# Substitutions in a minibinder for a YbaK domain protein

The target was a YbaK/aminoacyl-tRNA synthetase-associated domain-containing protein from Actinomycetota.

Target sequence: MSLTDEIEAHLSNLGAPYKILEHEAVTTSADAARVRGVELSSGAKALLIKAKGDYALFVLSAALQVDWKAVKSILSTKDARLATEEELLDRTGLTKGSVPPFGNLLGIPVYVDNSILEEDLVRFNAASLVKSIEMSGGALLNAVEGEWAVFAKSTDRD

Starting 66-residue binder: DDDDEEEKKELRRMIAKTMERAKKFAEDFKERSKEENSPNAEKFFEKTMKPYMKTLMKLMMMLKKQ

Computed backbone of the complex, before any changes:
């Protein structure tokens, strides 16, 4: 059973409202927003962060960037960084561009930024370059069993 | 100081936006309850509305700590 199939089964078992979007292959948040016909801010990106030999998944609006001070505070460590592509592949079997927010299905703790709840709907990949899911931010927070936090910041703010 | 006021401003913005989304989904809940009059309304509430309510409470507590 693929991770894509596991995600769909999980959402179906929860009874969470969602919609499947099928599209041409995309690997970046900007290209994903383009093919989905939506604003970049409605994309949910999932970043695998390594801290002190452990992994955690941080989910935020694709239009924002990680506030590393906040992430280090959340994880109670000064030693936090993005996992490398090799680390991502070794830990999850996934490549960059196909990481879904479902760390709970991978045995990885999930943190969800408030920016996900500020959108009418969010869109994210279903562990696939060609299949995406659209659902409310609140339903996503519940479905990933995520810990809510504030860790995103504007990309052009001073 | 200025950093505290900027953090409070951002928290107030987050509360306002999150509340706007919660109100929209509350309207959807009312319409679903009328149309189906079924257990699906309870699933909608538990899976979509509750996370917004919990998040708003946490944001308000963060603002009070400032």
């Amino acid at each position: 059973m693929s991770l894509t199939d596991e995600i769909e089964a999980h959402l179906s078992n929860l009874g969470a409202p969602y919609k499947i979007l099928e599209h041409e292959a995309v690997t970046t948040s900007a290209d994903a927003a383009r093919v989905r016909g939506v604003e970049l801010s409605s994309g949910a990106k999932a970043l695998l962060i390594k801290a002190k030999g452990d992994y955690a998944l941080f989910v935020l609006s694709a239009a924002l960037q990680v506030d590393w001070k906040a992430v280090k505070s959340i994880l109670s460590t000064k030693d936090a960084r993005l996992a490398t592509e090799e680390e991502l592949l070794d830990r999850t079997g996934l490549t960059k561009g196909s990481v879904p927010p479902f760390g709970n299905l991978l045995g990885i703790p999930v943190y969800v930024d408030n920016s996900i709840l500020e959108e009418d709907l969010v869109r994210f990949n279903a562990a696939s370059l060609v299949k995406s899911i659209e659902m409310s931010g609140g339903a996503l927070l519940n479905a990933v069993e995520g810990e809510w936090a504030v860790f995103a910041k504007s990309t052009d703010r001073d | 100081d200025d950093d505290d006021e900027e953090e409070k401003k951002e928290l107030r913005r987050m509360i306002a936006k999150t509340m706007e989304r919660a109100k929209k989904f509350a309207e959807d809940f009312k319409e679903r309850s009328k149309e189906e009059n079924s257990p699906n309304a309870e699933k909608f509430f538990e899976k979509t509305m509750k996370p917004y309510m919990k998040t708003l409470m946490k944001l308000m507590m963060m603002l009070k700590k400032q």

All structures and binding effects here are model predictions, and experiments might show something different.

## Contacts near target D120, W148 and V150

The first mutant combined K to E at position 24 with F to L at position 25. Binder K24 had formed a salt bridge with target D120, and binder F25 had rested against target S136. Compared with the template (the best design so far, here the starting binder), the pair produced much looser predicted binding and was dropped. The mutant could not be placed reliably on the target. An acid facing D120 would be expected to turn attraction into repulsion, although the smaller side chain at 25 may also have contributed.

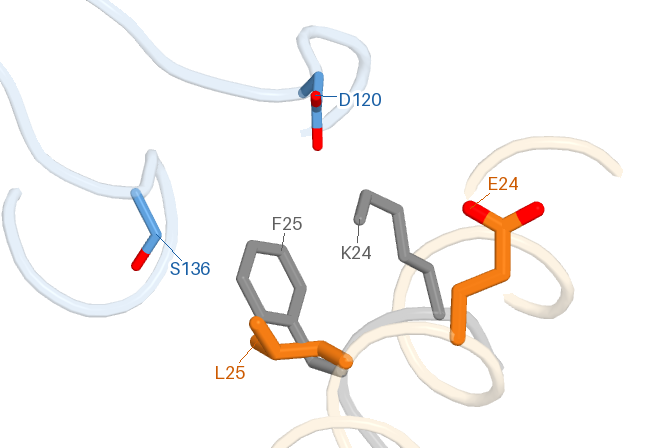
K to E at position 24 and F to L at position 25, laid onto the template's pose near target D120 and S136, with old side chains gray, new ones orange and target residues blue. Here and below, any dashes link polar atoms that lie close in one sampled model; a bond that most other predictions lack is treated as absent in the text.

The next mutant carried A to Q at position 41 and T to A at position 55. Binder A41 had no consistent partner, while T55 lay against target L117 and W148. The result was a better predicted binder, which became the template. Q41 likewise made no persistent contact, and A55 kept W148 but not L117. Alanine favors helices and may have fitted beside the indole ring more easily than a branched, polar threonine, but neither substitution was tested alone.

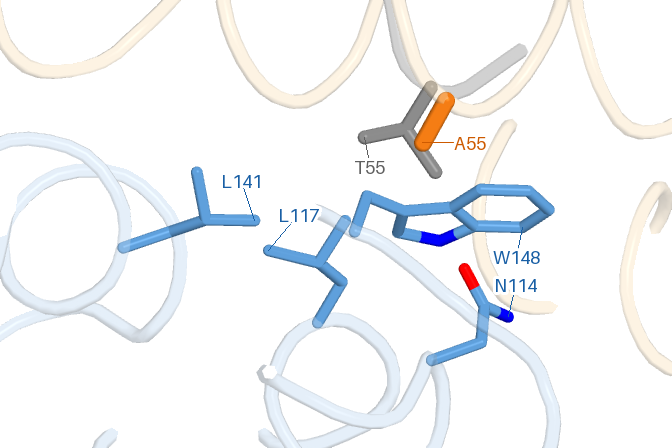
T to A at position 55, with target N114, L117, L141 and W148.

M to F at position 14 replaced a binder side chain that touched target V150. Predicted target engagement fell sharply relative to the template, which was kept. No dependable pose emerged. A rigid ring may have been unable to fit where the flexible methionine had lain.

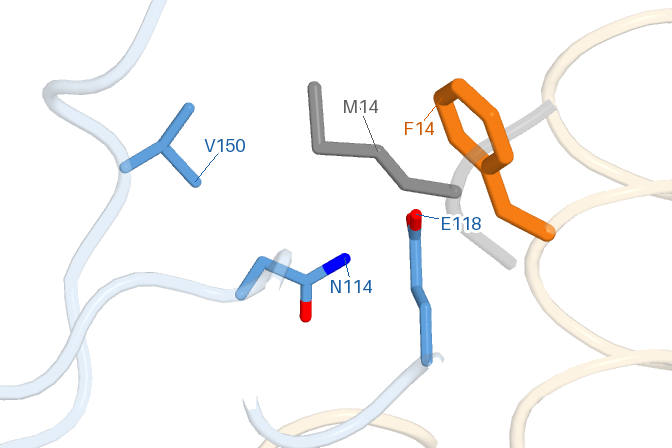
M to F at position 14, with target N114, E118 and V150.

## The surface around target L117 and G138

Binder Y52 lay against target L117 and G138 and hydrogen-bonded to the G138 backbone. A mutant with Y to D at position 52 was expected to bind far less tightly than the template and was set aside. Its position on the target was uncertain. Aspartate probably lacked the reach of tyrosine, and it offered a charge where a ring had covered a leucine.

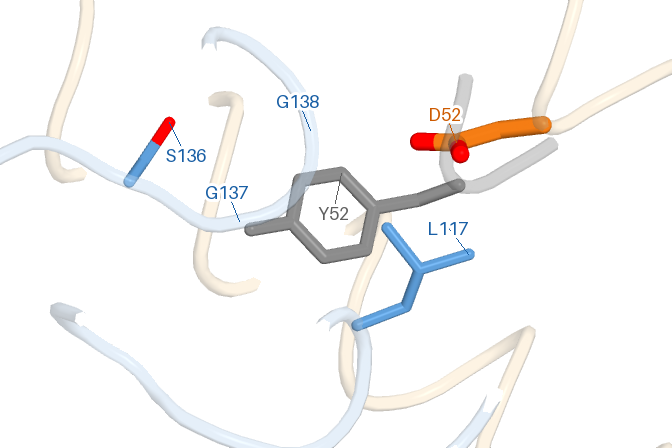
Y to D at position 52, with target L117, S136, G137 and G138.

Y to T at position 52 altered the same contacts with target L117 and G138. The template was predicted to remain by far the better binder, and the mutant had no well-defined pose. Threonine is neutral and has a hydroxyl, so the result suggested that the length and broad face of tyrosine mattered too.

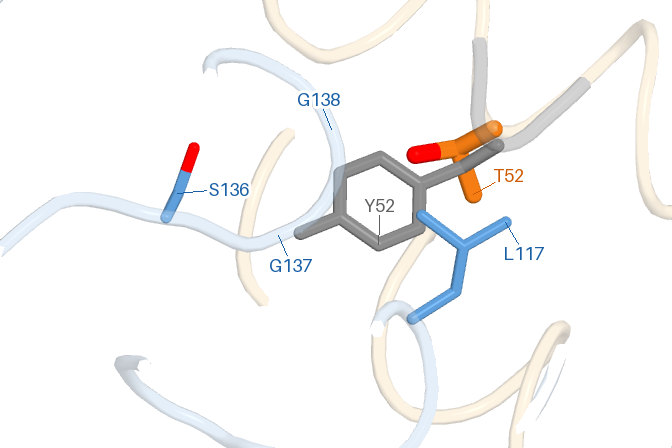
Y to T at position 52, laid onto the template's pose beside target L117 and S136 to G138.

## Helix 1 along target N114 to D120

Binder R21 ran along target E118, E119 and D120 and hydrogen-bonded to the E118 backbone. With R to H at position 21, the binder was predicted to bind about as well as the template, which stayed in place. H21 kept those contacts and added a hydrogen bond to the D120 backbone. Binder M14 gained target N114 and E118, and binder N40 bonded to the backbone of target N13, but the salt bridge from binder K24 to D120 disappeared. The arginine's charge seemed dispensable despite its acidic neighbors.

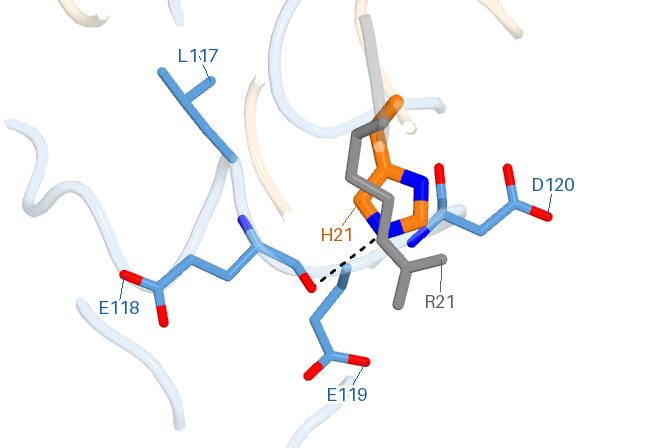
R to H at position 21, with target L117 to D120.

Binder T18 hydrogen-bonded to target N114 and touched target L117. T to H at position 18 produced much looser modelled binding than the template and was not retained. H18 still bonded to N114 and lay against both residues, so the contacts did not readily explain the loss. The larger ring may have crowded the site, and binder D28 now sat near the like charge of target D120.

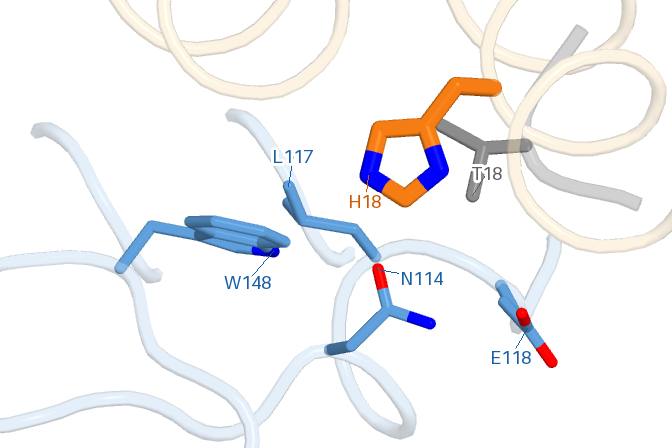
T to H at position 18, with target N114, L117, E118 and W148.

M to I at position 14 was paired with K to R at position 24, where the binder had contacted target V150 and D120, respectively. This made a worse predicted binder, and the template was kept. I14 touched target E118 instead of V150, while R24 preserved the salt bridge to D120 but not the packing. As with phenylalanine, a less pliable residue at 14 may have fitted poorly, though the arginine could have shared responsibility.

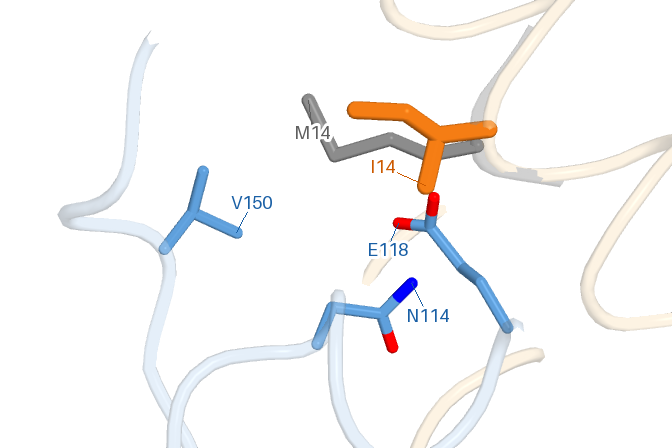
M to I at position 14, with target N114, E118 and V150.

## Helix 2 between target G138 and W148

Y to H at position 52 and A to G at position 55 changed the binder's contacts with target L117 and G138 and with target W148, respectively. Their computed effect on target engagement was a large reduction, and neither was kept. H52 touched L117 and bonded to its backbone but lost G138, while G55 only grazed L117 and W148. New contacts from binder L59 to target N114 and binder M62 to target V150 did not compensate. Both the shorter ring and the helix-loosening glycine were plausible causes.

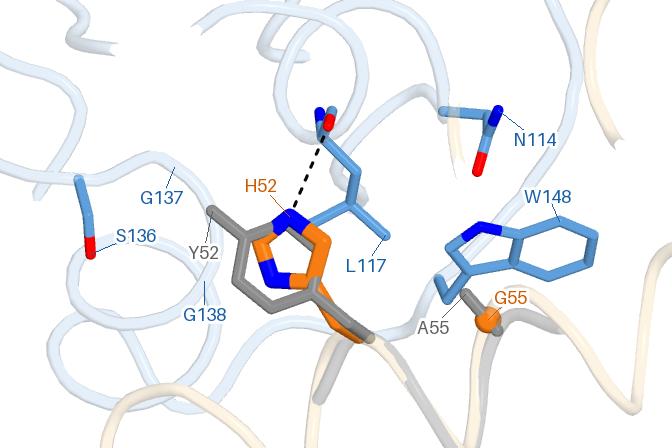
Y to H at position 52 and A to G at position 55, with target N114, L117, S136 to G138 and W148.

Y to K at position 52 put a long, flexible side chain where the ring had met target L117 and G138. This mutant was expected to bind much less tightly than the template and was discarded. No reliable complex was obtained. Length alone apparently could not stand in for a flat ring with a hydroxyl at its tip.

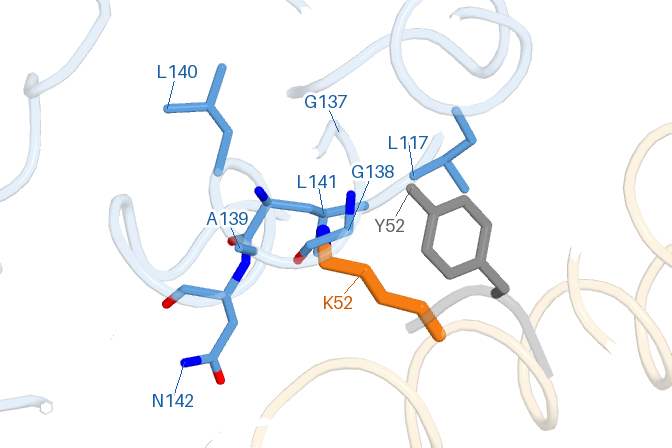
Y to K at position 52, laid onto the template's pose near target L117 and G137 to N142.

Binder L59 rested on target W148. After L to E at position 59, the template remained much the better predicted binder. The mutant found no convincing placement, probably because a carboxylate is costly to strip of water and a poor partner for the face of a tryptophan.

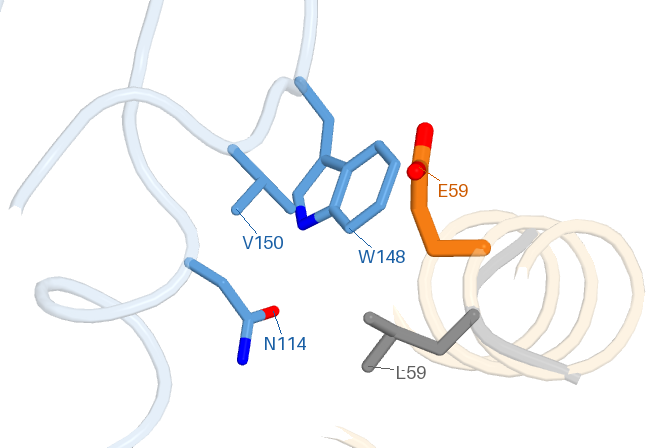
L to E at position 59, laid onto the template's pose near target N114, W148 and V150.

## Contacts around target E118 and W148

R to A at position 21 removed the long binder side chain that followed target E118 to D120 and bonded to the E118 backbone. The mutant came out a stronger predicted binder and became the template. A21 only brushed target L117 to D120, but binder M14 gained target N114 and binder T48 gained target G138. A small side chain may have let the helices settle more closely, outweighing the lost contacts.

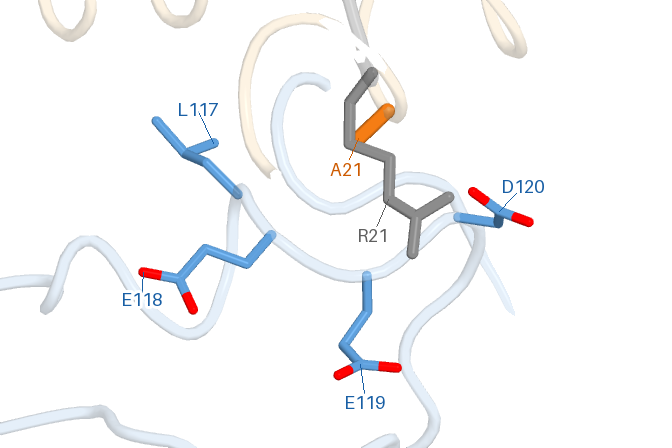
R to A at position 21, with target L117 to D120.

K to Y at position 17 was combined with L to G at position 59. Binder K17 had lain against target E118, and L59 against target W148. Together they produced far looser predicted binding than the template and were dropped. The pose was unresolved. Glycine left no side chain to cover W148, and tyrosine removed a positive charge beside E118, but their effects could not be separated.

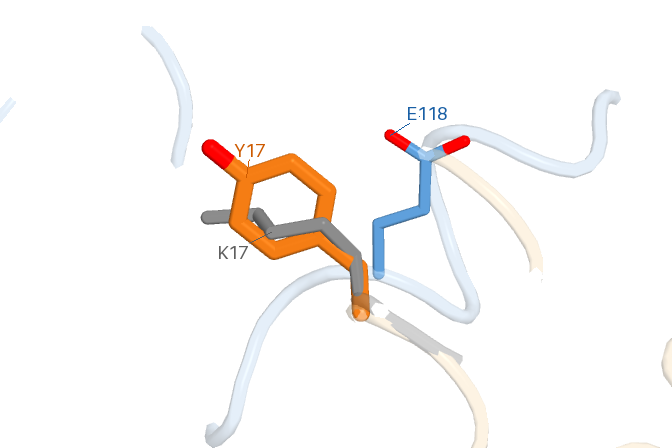
K to Y at position 17, laid onto the template's pose beside target E118.

A to S at position 21 added a hydroxyl where the binder lightly touched target L117 to D120. There was essentially no change in predicted binding, so the template kept alanine. S21 hydrogen-bonded to the backbone of target L117, E118 and E119. These bonds may only have repaid the cost of displacing water, and the result agreed with a preference for small residues here.

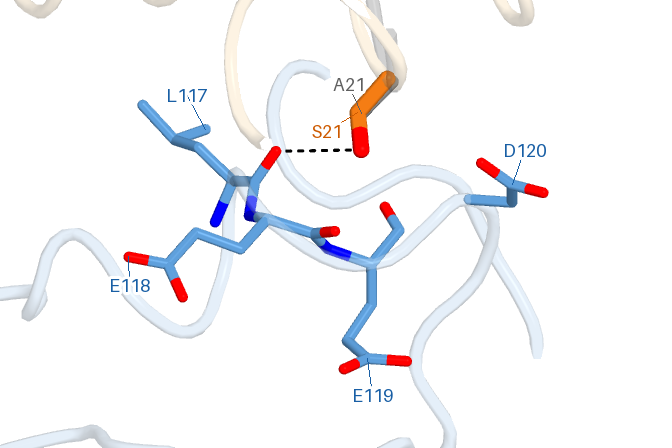
A to S at position 21, with target L117 to D120.

Another mutant joined R to F at position 13 with L to Y at position 59. Binder R13 had formed a salt bridge with target E118, and L59 had covered target W148. Predicted engagement was reduced relative to the template, which was retained. F13 had no lasting partner, Y59 hydrogen-bonded to target N114 and E118, and the binder shifted. Binder K24 and F25 found new partners, but M14 lost target N114 and V150, and T18 lost its bond to N114. Either substitution could have driven this seemingly unfavorable exchange.

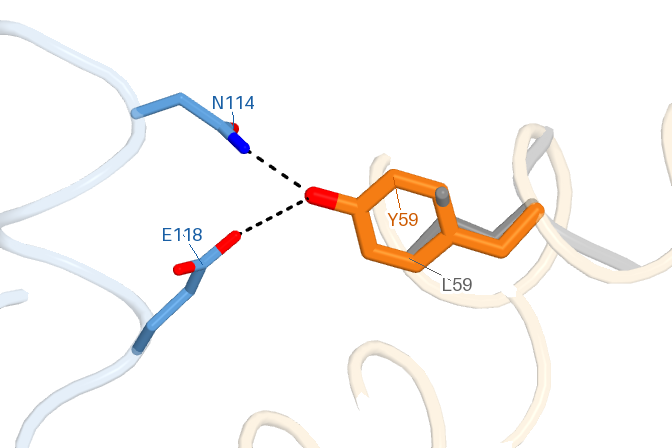
L to Y at position 59, with the old binder laid onto the new pose near target N114 and E118.

T to L at position 18 replaced the binder hydroxyl that bonded to target N114. The mutant was expected to bind far less tightly than the template and was not carried forward. L18 touched target L117 without that bond, and binder M14 lost N114, although binder F44 gained target N142. Since histidine had kept the bond and fared badly too, excess bulk was the likelier common cause.

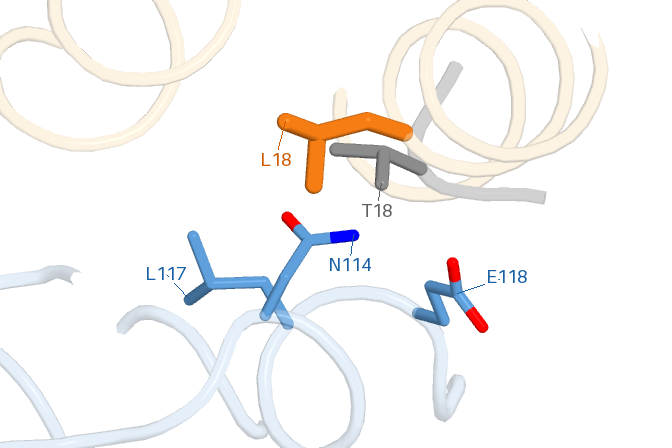
T to L at position 18, with target N114, L117 and E118.

## The borders at target L141 and D120

Binder P51, within helix 2, touched target L141. With P to I at position 51, the mutant was predicted to outperform the template and replaced it. I51 contacted both L141 and target N142. Elsewhere, binder M14 reached target E118, binder N40 bonded to the backbone of target N13, and binder Q41 met target G15. Isoleucine probably supplied more nonpolar surface while restoring a backbone NH that proline denies a helix.

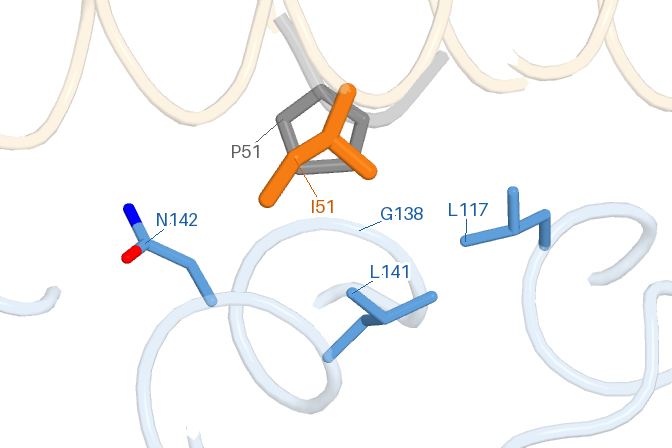
P to I at position 51, with target L117, G138, L141 and N142.

Binder E20 had no regular partner on the target. With E to K at position 20, predicted binding ended up much like that of the template, which was kept. K20 barely reached target D120, and the salt bridge between binder R13 and target E118 was lost. The new charge may have been too peripheral to help.

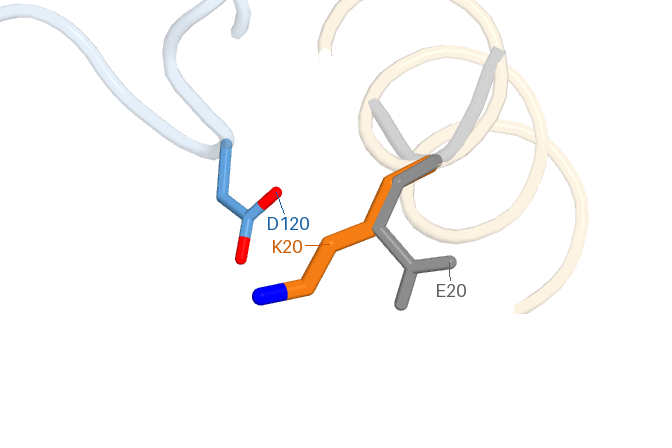
E to K at position 20, with target D120.

## The overall interface

The best design carried R to A at position 21, A to Q at position 41, P to I at position 51 and T to A at position 55. It had a confidently modelled interface and was predicted to bind far better than the starting binder.

Final binder sequence: DDDDEEEKKELRRMIAKTMEAAKKFAEDFKERSKEENSPNQEKFFEKTMKIYMKALMKLMMMLKKQ

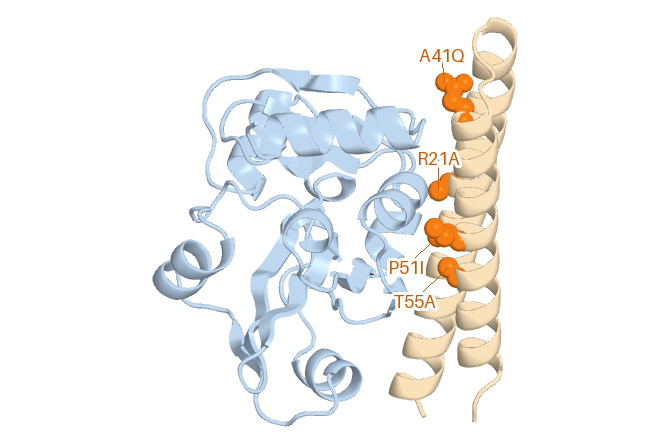
The final complex, with the target pale blue, the binder pale orange and side chains that differ from the start as orange spheres.

On helix 2, the predictions favored tyrosine at binder position 52, covering target L117 and G138 and bonding to the G138 backbone. Every mutant that replaced it fared far worse. They also favored nonpolar side chains around target L141 and W148: isoleucine rather than proline at 51, leucine at 59 and, on the evidence of a paired substitution, alanine at 55. Binder F44 lay across target L14 to P17, A139 and N142, but was never varied.

On helix 1, the predictions favored flexible methionine at binder position 14 against target N114, E118 and V150, compact threonine at 18 bonded to N114, and alanine or serine at 21. Basic residues at 13, 17 and 24 complemented target E118 and D120, but were changed only in pairs, and individual salt bridges could lapse without an evident penalty.

The predictions argued against bulk at 18, a phenyl ring at 14, short or charged residues at 52, and an acid at 59 or probably 24. Overall, they favored close fit and nonpolar coverage over additional hydrogen bonds.